# Mutating a minibinder against a bacterial DUF4142 domain-containing protein

Target sequence: MSRRTLSRVLQAAALVLAVTTGVARAQGPHGPHGQGMPPGGGRGMGPGMTHDAGHQADMEVFHQLLDNGNKVTRTVTPRPDGVESVTESDDPVIAKAIQTHLDAMSARVKEQRPIHQRDPLFREVFANADRIVLRHEMTPKGVRAVETSTDPYVVKLIQAHAEVVTAFIANGRAEAMKDHPVPSR

Starting binder: MKTLIKKDGIVELTVDLSKFEGVNIDQEEDENGNIFVADLLYEVIVDNDYVLQIFAVDEDTYVVFVWTIIDLVGANQFDTYEDAKEFIEDFIQ

A model of the two together, with the target as the first chain:
């Protein structure tokens, strides 16, 4: 299935999904005419904002990982064609969060809902996703992943992305708010 | 905490703006999705939770983006830079 074919099918499905999942929720009392959300149970909605339950769940797990990077161990082993990484935690709550995060990110890739598109490195990685082969397995304490490509430029993207993930773990949310450079072709 | 990061220059993003009722911008599509191209004029980080950006789309059209770490969650259109900037200042308060 080509990316163009999937995009047209996904666009039609997204319109139906917006009617069934997004439009009904977005048209609630706090949607398009809300100027900011009142303080109330940690909603986090501002004026003109929309997001769904899937976004909020993914954000909570991502924040948990970024806020607890000191409990995460990560080893990145470069390959001529990509990287191998192991990301784990001795804390069982954080270990589960690592696995939940991978499942959520895998679902987003299949649904063509990429993350972190404000960051130019993440934009470029997702724009080249067709040329990335990801193999992963759950471990008792986290995830082992192998990412490869036959395209030397995409290998550079894979390796740059792997380094930024390590920086997210080391530096937390502040690192995730930065732009990261795209390697030269 | 507020951190002002001024950026200048044309930015191209793959973002679908159709879910934001306050935005009326026609978007072209390529193999990666809907394309947004505009001049980034202003960017601020709020509490390490949000990034807000002002884009100039044309002479009379400015768009403010609100990003969480993982997604674009807000987009609003304004006729002037000053109105866009006021929106950001209100958001920060």
């Amino acid at each position: 299935m080509s990316r163009r074919t999937l995009s047209r099918v996904l666009q039609a499905a997204a319109l139906v999904l917006a009617v069934t999942t997004g439009v009904a929720r977005a048209q609630g009392p706090h949607g398009p005419h809300g100027q900011g959300m009142p303080p109330g149970g940690g909603r986090g909605m501002g004026p003109g904002m929309t997001h769904d339950a899937g976004h909020q769940a993914d954000m909570e797990v991502f924040h948990q990982l970024l806020d607890n990077g000191n409990k995460v161990t990560r080893t990145v082993t470069p390959r001529p064609d990509g990287v191998e990484s192991v990301t784990e935690s001795d804390d069982p709550v954080i270990a589960k969060a690592i696995q939940t995060h991978l499942d959520a990110m895998s679902a987003r890739v299949k649904e063509q809902r990429p993350i972190h598109q404000r960051d130019p490195l993440f934009r470029e990685v997702f724009a080249n996703a067709d040329r990335i082969v990801l193999r992963h397995e759950m471990t008792p304490k986290g995830v082992r992943a192998v990412e490869t490509s036959t395209d030397p430029y995409v290998v550079k993207l894979i390796q740059a992305h792997a380094e930024v993930v390590t920086a997210f773990i080391a530096n937390g949310r502040a690192e995730a708010m930065k732009d990261h450079p795209v390697p030269s072709r | 905490m507020k951190t002002l990061i001024k950026k200048d220059g044309i930015v191209e993003l793959t973002v679908d703006l159709s879910k934001f009722e306050g935005v009326n911008i026609d978007q072209e599509e390529d193999e990666n999705g809907n394309i947004f191209v505009a001049d980034l004029l202003y960017e601020v980080i709020v509490d390490n939770d949000y990034v807000l950006q002002i884009f100039a789309v044309d002479e009379d059209t400015y768009v403010v983006f609100v990003w969480t770490i993982i997604d674009l969650v807000g987009a609003n259109q304004f006729d002037t830079y000053e109105d866009a900037k006021e929106f950001i200042e209100d958001f920060i308060q």

All structures and outcomes here are computed predictions, and no binding has been measured.

## Step 1

Problem. The reference, meaning the best design so far, is the starting binder. Mutations N32D, N48D and T68G alter its loops, where Asn32 touches target Ala127, Asn48 touches target Ala174, and Thr68 rests against target His55 and Met59. Do they weaken or strengthen the predicted grip?

Solution. They weaken it greatly, and the variant cannot be placed reliably on the target. Glycine removes a contacting side chain and may loosen its loop, while the aspartates put charges beside nonpolar alanines. Any of these could contribute.

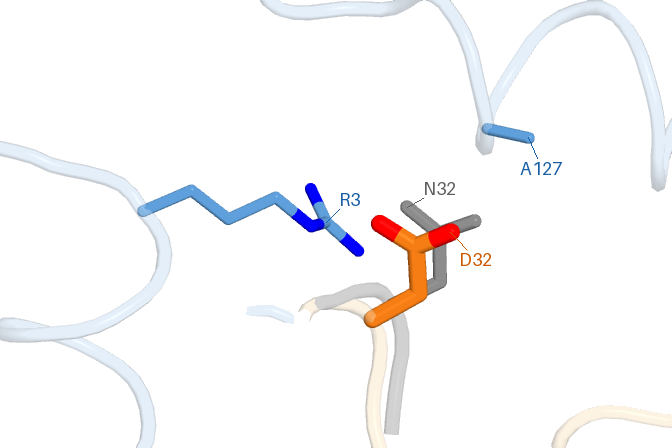
N32D near target Arg3 and Ala127, overlaid on the reference pose, with the old side chain gray, the new one orange and target residues blue. Only one of the repeated predictions is pictured each time, with dashes for its possible hydrogen bonds; some don't hold up in repeat predictions, and the text doesn't count them.

## Step 2

Problem. The mutations are W67N and I69M. Binder Trp67, on strand 4, lies against target Gln117 and Arg118. Loop residue Ile69 nestles among target Met59, Phe62, Leu66, Arg173, Ala176 and Met177, with a backbone hydrogen bond to His116. Is the variant predicted to bind better?

Solution. No, far worse, with no dependable binding position. Asparagine lacks tryptophan's broad ring, and flexible methionine may fill the greasy pocket less snugly than branched isoleucine. Their effects cannot be separated.

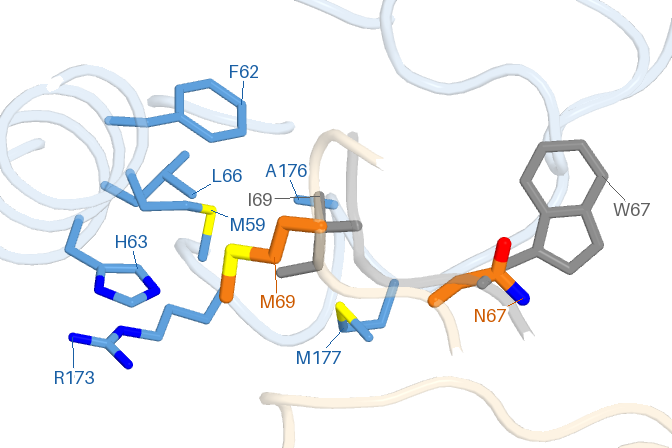
I69M and W67N, with target residues including Met59, Phe62, Leu66 and Met177.

## Step 3

Problem. The binder's loop residues Asn32 and Asn48 touch target Ala127 and Ala174, respectively. What do N32L and N48Y do to predicted binding?

Solution. They strengthen it greatly, and this variant becomes the reference. Leu32 meets target Arg4 as well as Ala127, and Tyr48 spreads across target Arg173, Ala174 and Met177. The binder resettles, and its Lys7 loses a salt bridge to target Asp179. Burying more nonpolar surface probably outweighs that loss, though neither mutation can be credited alone.

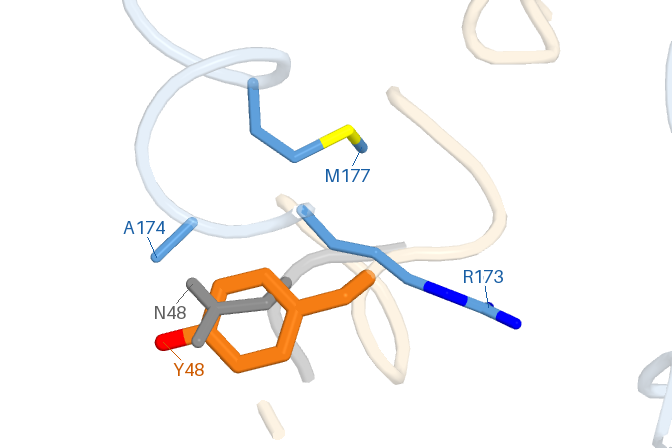
N48Y with target Arg173, Ala174 and Met177.

## Step 4

Problem. Binder Asp49, on strand 3, forms a salt bridge with target Arg173, while Asn24 in a loop and Phe91 in the helix have no lasting partners. Does the N24D, D49V, F91I variant outperform the reference at predicted binding?

Solution. No, they perform alike, so the reference stays. Val49 only grazes target Arg173 and Met177, Ile91 meets target Met45, and Asp24 stays free. In the adjusted pose, binder Lys7 regains target Asp179 and Tyr48 makes a backbone hydrogen bond to target Arg173. These gains may offset the lost salt bridge.

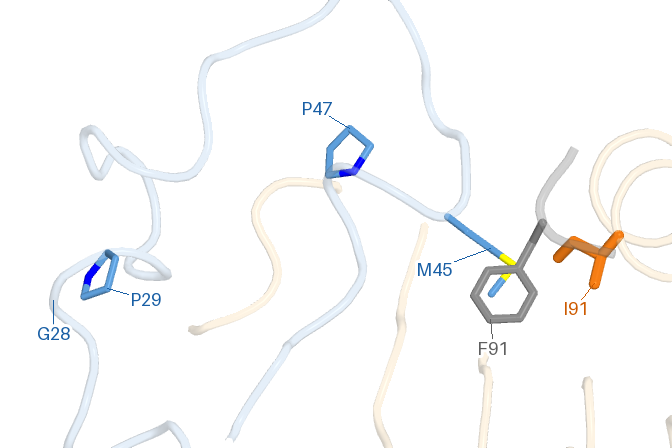
F91I with target Gly28, Pro29, Met45 and Pro47.

## Step 5

Problem. Binder Asp49 pairs with target Arg173, and Asn76, on strand 5, hydrogen-bonds to the backbone of target Met45. Do D49E and N76K loosen or tighten the modelled grip?

Solution. They tighten it, and both enter the reference. Glu49 keeps the salt bridge, Lys76 finds no regular partner, and binder Tyr48 leaves target Met177 as the binder moves. Glutamate's longer reach may suit the arginine, but the contacts alone do not explain the gain.

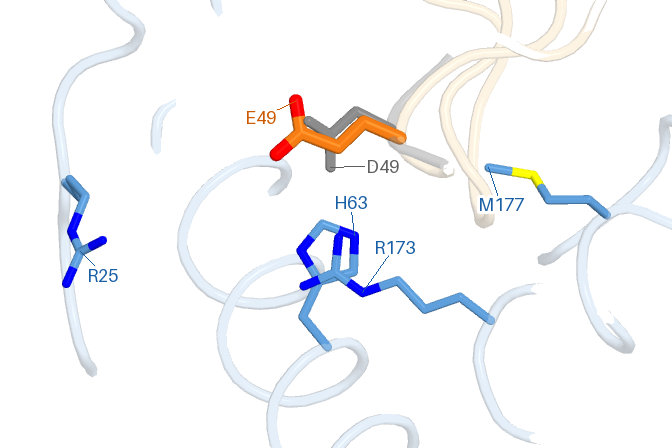
D49E with target Arg25, His63, Arg173 and Met177.

## Step 6

Problem. The mutations are D8Q, Y42E and Y48D. Binder loop residue Asp8 sits near the like-charged target Asp179, and Tyr42 on strand 2 has no consistent contact. Tyr48 lies against target Arg173 and Ala174, with a backbone hydrogen bond to the former. Is binding expected to be better?

Solution. No, about the same, and the reference is kept. Gln8 and Glu42 engage nothing, and Asp48 retains only target Ala174. With the binder repositioned, its Glu43 forms a salt bridge with target Arg118, while its Val51 leaves target Met177. Better electrostatics may balance the lost packing.

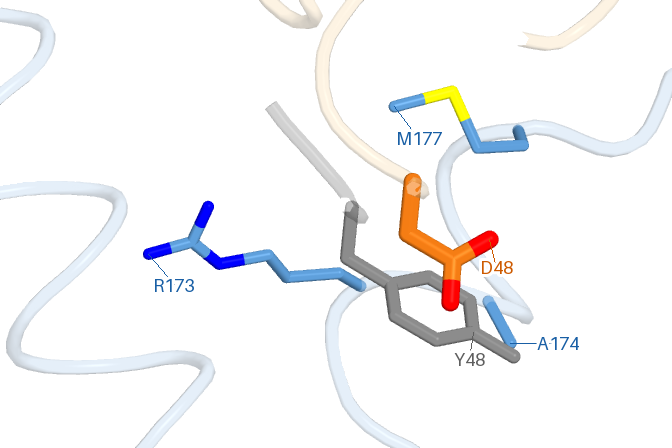
Y48D with target Arg173, Ala174 and Met177.

## Step 7

Problem. Binder Thr14, on strand 1, brushes target Arg4. Loop residue Ile70 sits among target His55, Asp58, Met59, Phe62 and Ile115, hydrogen-bonded backbone to backbone with His116. What do T14V and I70V do to computed binding?

Solution. They weaken it, so neither is kept. Val14 loses its contact, but Val70 keeps all of isoleucine's partners. As the binder moves, the salt bridge to target Asp179 passes from its Lys6 to Lys7, and its Asp8 withdraws from that charge. Binder Phe91 gains target Pro39, and Val51 loses target Met177. These mixed changes reveal no clear cause.

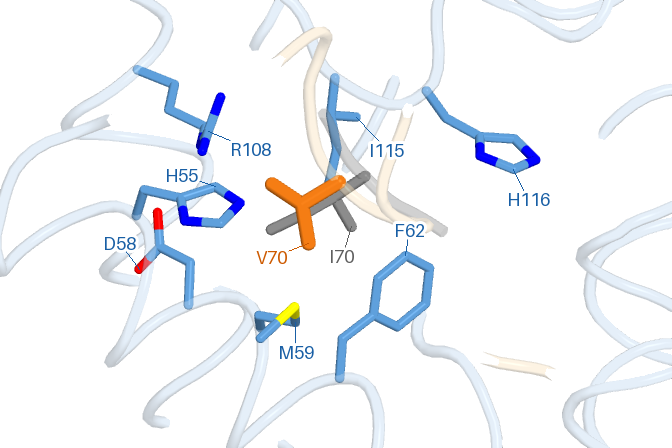
I70V with target residues including His55, Met59, Phe62 and Ile115.

## Step 8

Problem. Binder Leu32 leans on target Arg4 and Ala127, with a backbone hydrogen bond to Arg4. Val46, on strand 2, has no lasting contact. Is the L32D, V46E variant predicted to outperform the reference?

Solution. No, it falls far short and is dropped. In a displaced pose, Asp32 loses both partners and only skims target Val19, while Glu46 contacts nothing. A carboxylate probably suits leucine's nonpolar site poorly, although V46E could also disturb the binder's sheet.

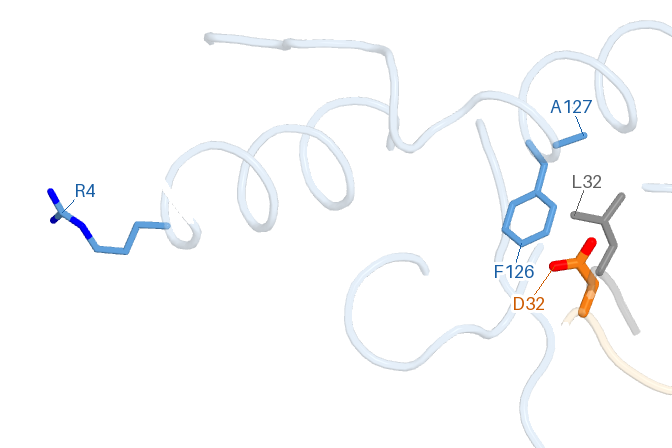
L32D with target Arg4, Phe126 and Ala127.

## Step 9

Problem. The mutations are Y48D, V51A and I70V. Binder Tyr48 contacts target Arg173 and Ala174, Val51 on strand 3 presses against target Arg118 and Met177, and Ile70 fills the pocket by target Phe62. Does the predicted grip weaken or strengthen?

Solution. It strengthens, and all three join the reference. Asp48 keeps both neighbors but not the backbone hydrogen bond, Ala51 touches its partners only lightly, and Val70 loses only target Asp58. Binder Glu43 gains a salt bridge to target Arg118, Lys6 and Asp8 leave target Asp179, and Asp71 no longer lies snugly against target His55.

Y48D and I70V brought no gain in steps 6 and 7, which points to V51A or the combination. A smaller residue at 51 may let the sheet settle better, but no variant isolates it.

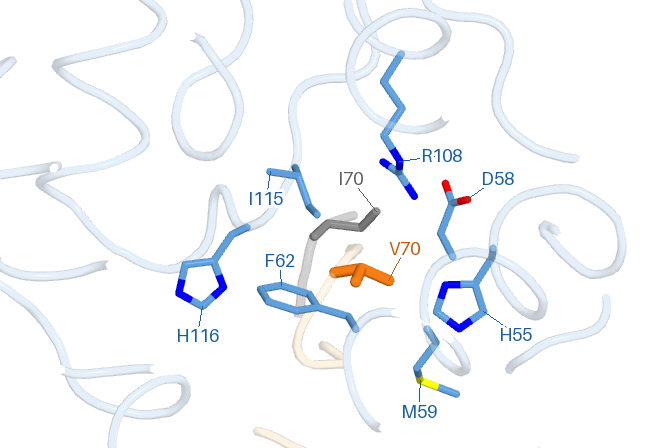
I70V with target residues including Asp58, Phe62, Ile115 and His116.

## Step 10

Problem. Binder loop residue Glu31 touches target Thr5, and Ile45, on strand 2, rests on target Met177. Is the binder predicted to bind better with E31R and I45V?

Solution. No, about the same, so the reference stands. The binder moves, Arg31 hydrogen-bonds to the backbone of target Ala127, and Val45 still reaches Met177. Position 31 seems to tolerate a charge reversal, and valine preserves the nonpolar contact.

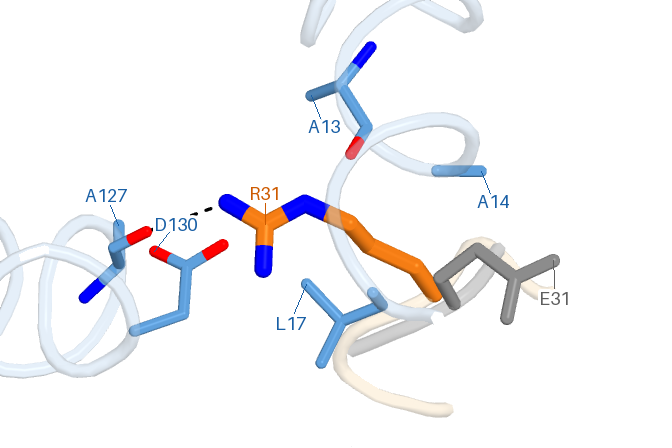
E31R with target residues including Ala127 and Asp130, the old binder overlaid on the new pose.

## Step 11

Problem. Binder Leu32 now lies against target Phe126 and Ala127, while Ala75, on strand 5, has no regular partner. What do L32M and A75N do to modelled binding?

Solution. They weaken it and are discarded. In the altered pose, Met32 only grazes target Gly28 and Phe126, and Asn75 forms a hydrogen bond between its backbone and that of target Gly48. Leucine's branched shape may matter as well as its nonpolar character.

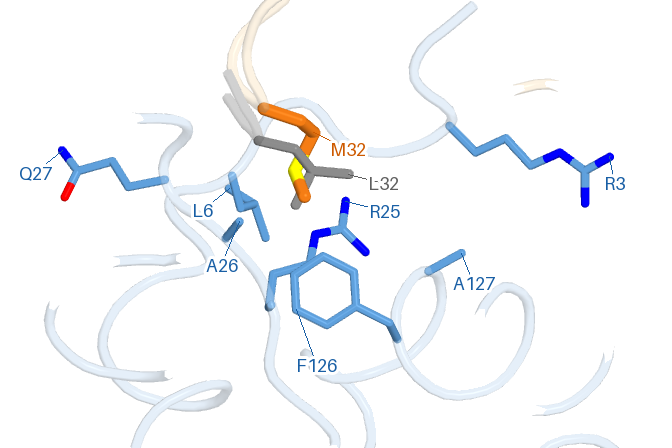
L32M with target residues including Leu6, Phe126 and Ala127.

## Step 12

Problem. The mutations are E21K, Y50D and F91Y. Binder loop residue Glu21 is free of the target, Tyr50 on strand 3 brushes target Met177, and Phe91 rests against target Gly44 and Met45. Is the variant expected to outperform the reference?

Solution. No, it underperforms badly and is set aside. Lys21 stays free, Asp50 still brushes Met177, and Tyr91 loses its contacts. The binder's residues 12 to 14 pick up target Arg4 and Gln117, but its Asp48 leaves target Arg173 and its Thr68 leaves target His55 and Met59. This disturbance of the central interface may explain the drop, though which mutation causes it is unclear.

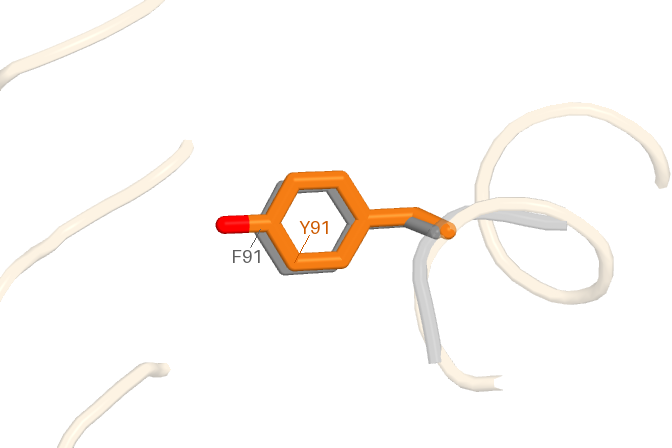
F91Y, with the old binder overlaid on the new pose and no target residue near enough to draw.

## Step 13

Problem. Binder Glu31 touches target Thr5, and Tyr50 has slight contact with target Met177. Do E31D and Y50N weaken or strengthen the computed grip?

Solution. Neither, the grip is essentially unchanged, and so is the reference. Asp31 forms a salt bridge with target Arg3, Asn50 still skims Met177, and movement brings binder Thr14 onto target Phe126. The new bridge may be too exposed to add much, and the ring at 50 appears dispensable.

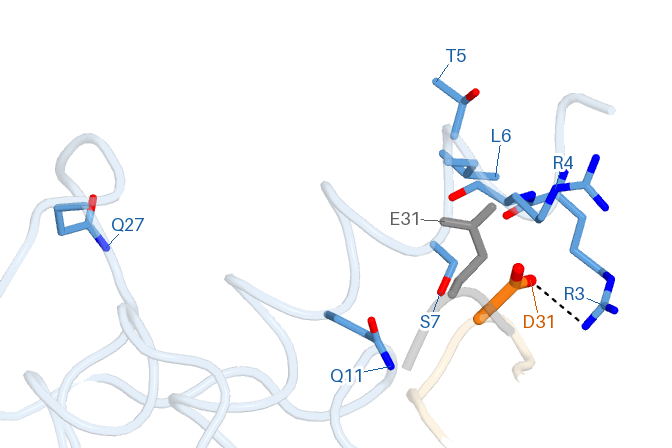
E31D with target residues including Arg3, Arg4 and Thr5.

## Step 14

Problem. Binder loop residue Lys19 has no lasting contact, while Val70 sits among target His55, Met59, Phe62 and Ile115. Do K19N and V70M give better predicted binding?

Solution. No, far worse, and neither is retained. Asn19 stays free. Met70 keeps the backbone bond to target His116 but trades His55 and Ile115 for Asp58 and Met105. The binder reseats, bringing its Ala51 and Gln53 against target Arg118 and its Asp71 against target His55. The long methionine probably fits this pocket poorly, although K19N cannot be excluded.

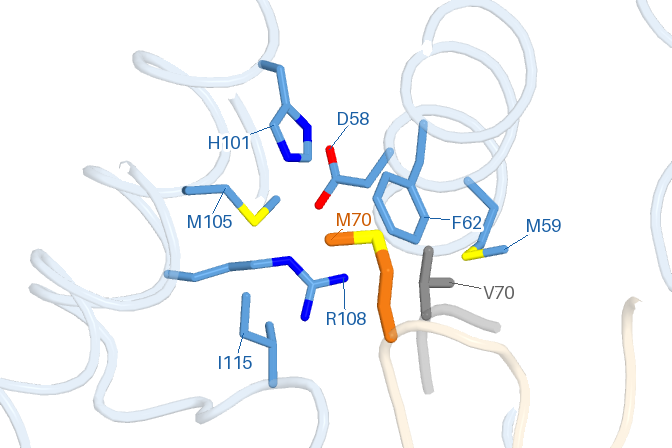
V70M with target residues including Asp58, Phe62, Met105 and Ile115.

## Step 15

Problem. Binder Ile45 contacts target Met177, and Trp67 covers target Gln117 and Arg118. What do I45Q and W67G do to predicted binding?

Solution. They weaken it severely, leaving no trustworthy placement, and the reference stays. Glutamine puts a polar group against methionine, while glycine removes the ring and may destabilize its strand. As in step 2, the binder loses its placement when Trp67 is replaced, though again alongside another mutation.

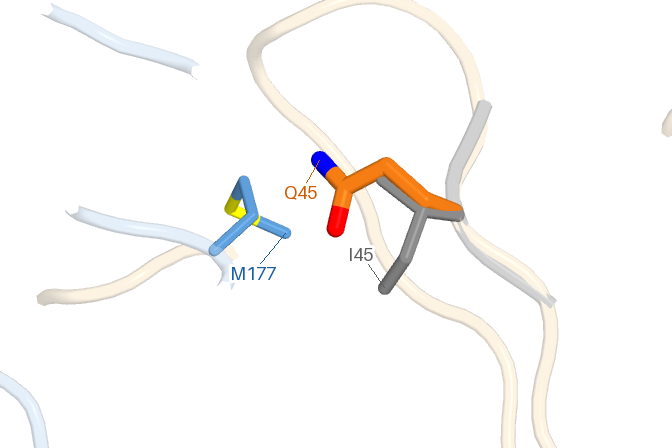
I45Q near target Met177, overlaid on the reference pose.

## What this target wants from a binder

The best design comes from step 9 and carries N32L, N48D, D49E, V51A, I70V and N76K. It is predicted to bind far better than the start, with a confidently modelled interface.

Final binder: MKTLIKKDGIVELTVDLSKFEGVNIDQEEDELGNIFVADLLYEVIVDDEYALQIFAVDEDTYVVFVWTIVDLVGAKQFDTYEDAKEFIEDFIQ

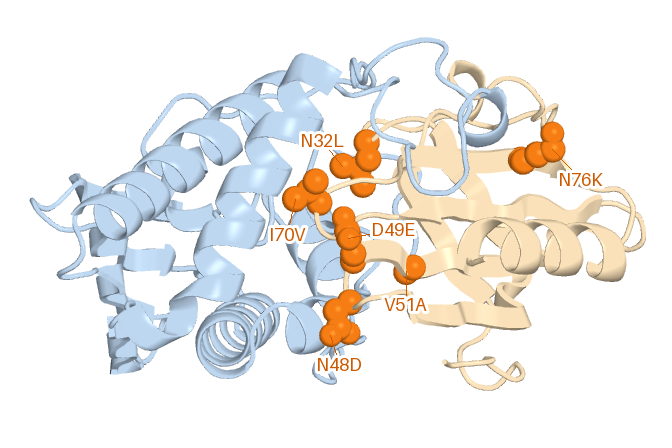
The final complex, with the target pale blue, the binder pale orange and side chains that differ from the start as orange spheres.

The predictions favor keeping binder residues 67 to 71 as the center of the interface. Trp67 covers target Gln117 and Arg118, and Thr68 meets target His55 and Met59. Ile69 and valine or isoleucine at 70 supply branched, nonpolar side chains around target Phe62, with backbone hydrogen bonds to His116. Binder Asp71 pairs with target Arg108.

Around this center, they favor leucine at 32 against target Phe126 and Ala127, isoleucine or valine at 45 against target Met177, and Glu43 opposite target Arg118. Position 48 accepts tyrosine or aspartate, a small residue at 51 may help, and position 31 tolerates either charge.

They disfavor variants that remove Trp67 or Thr68, put methionine at 32, 69 or 70, or introduce aspartate at 32 or glutamine at 45. Every step combines mutations, so each single-position preference remains an inference.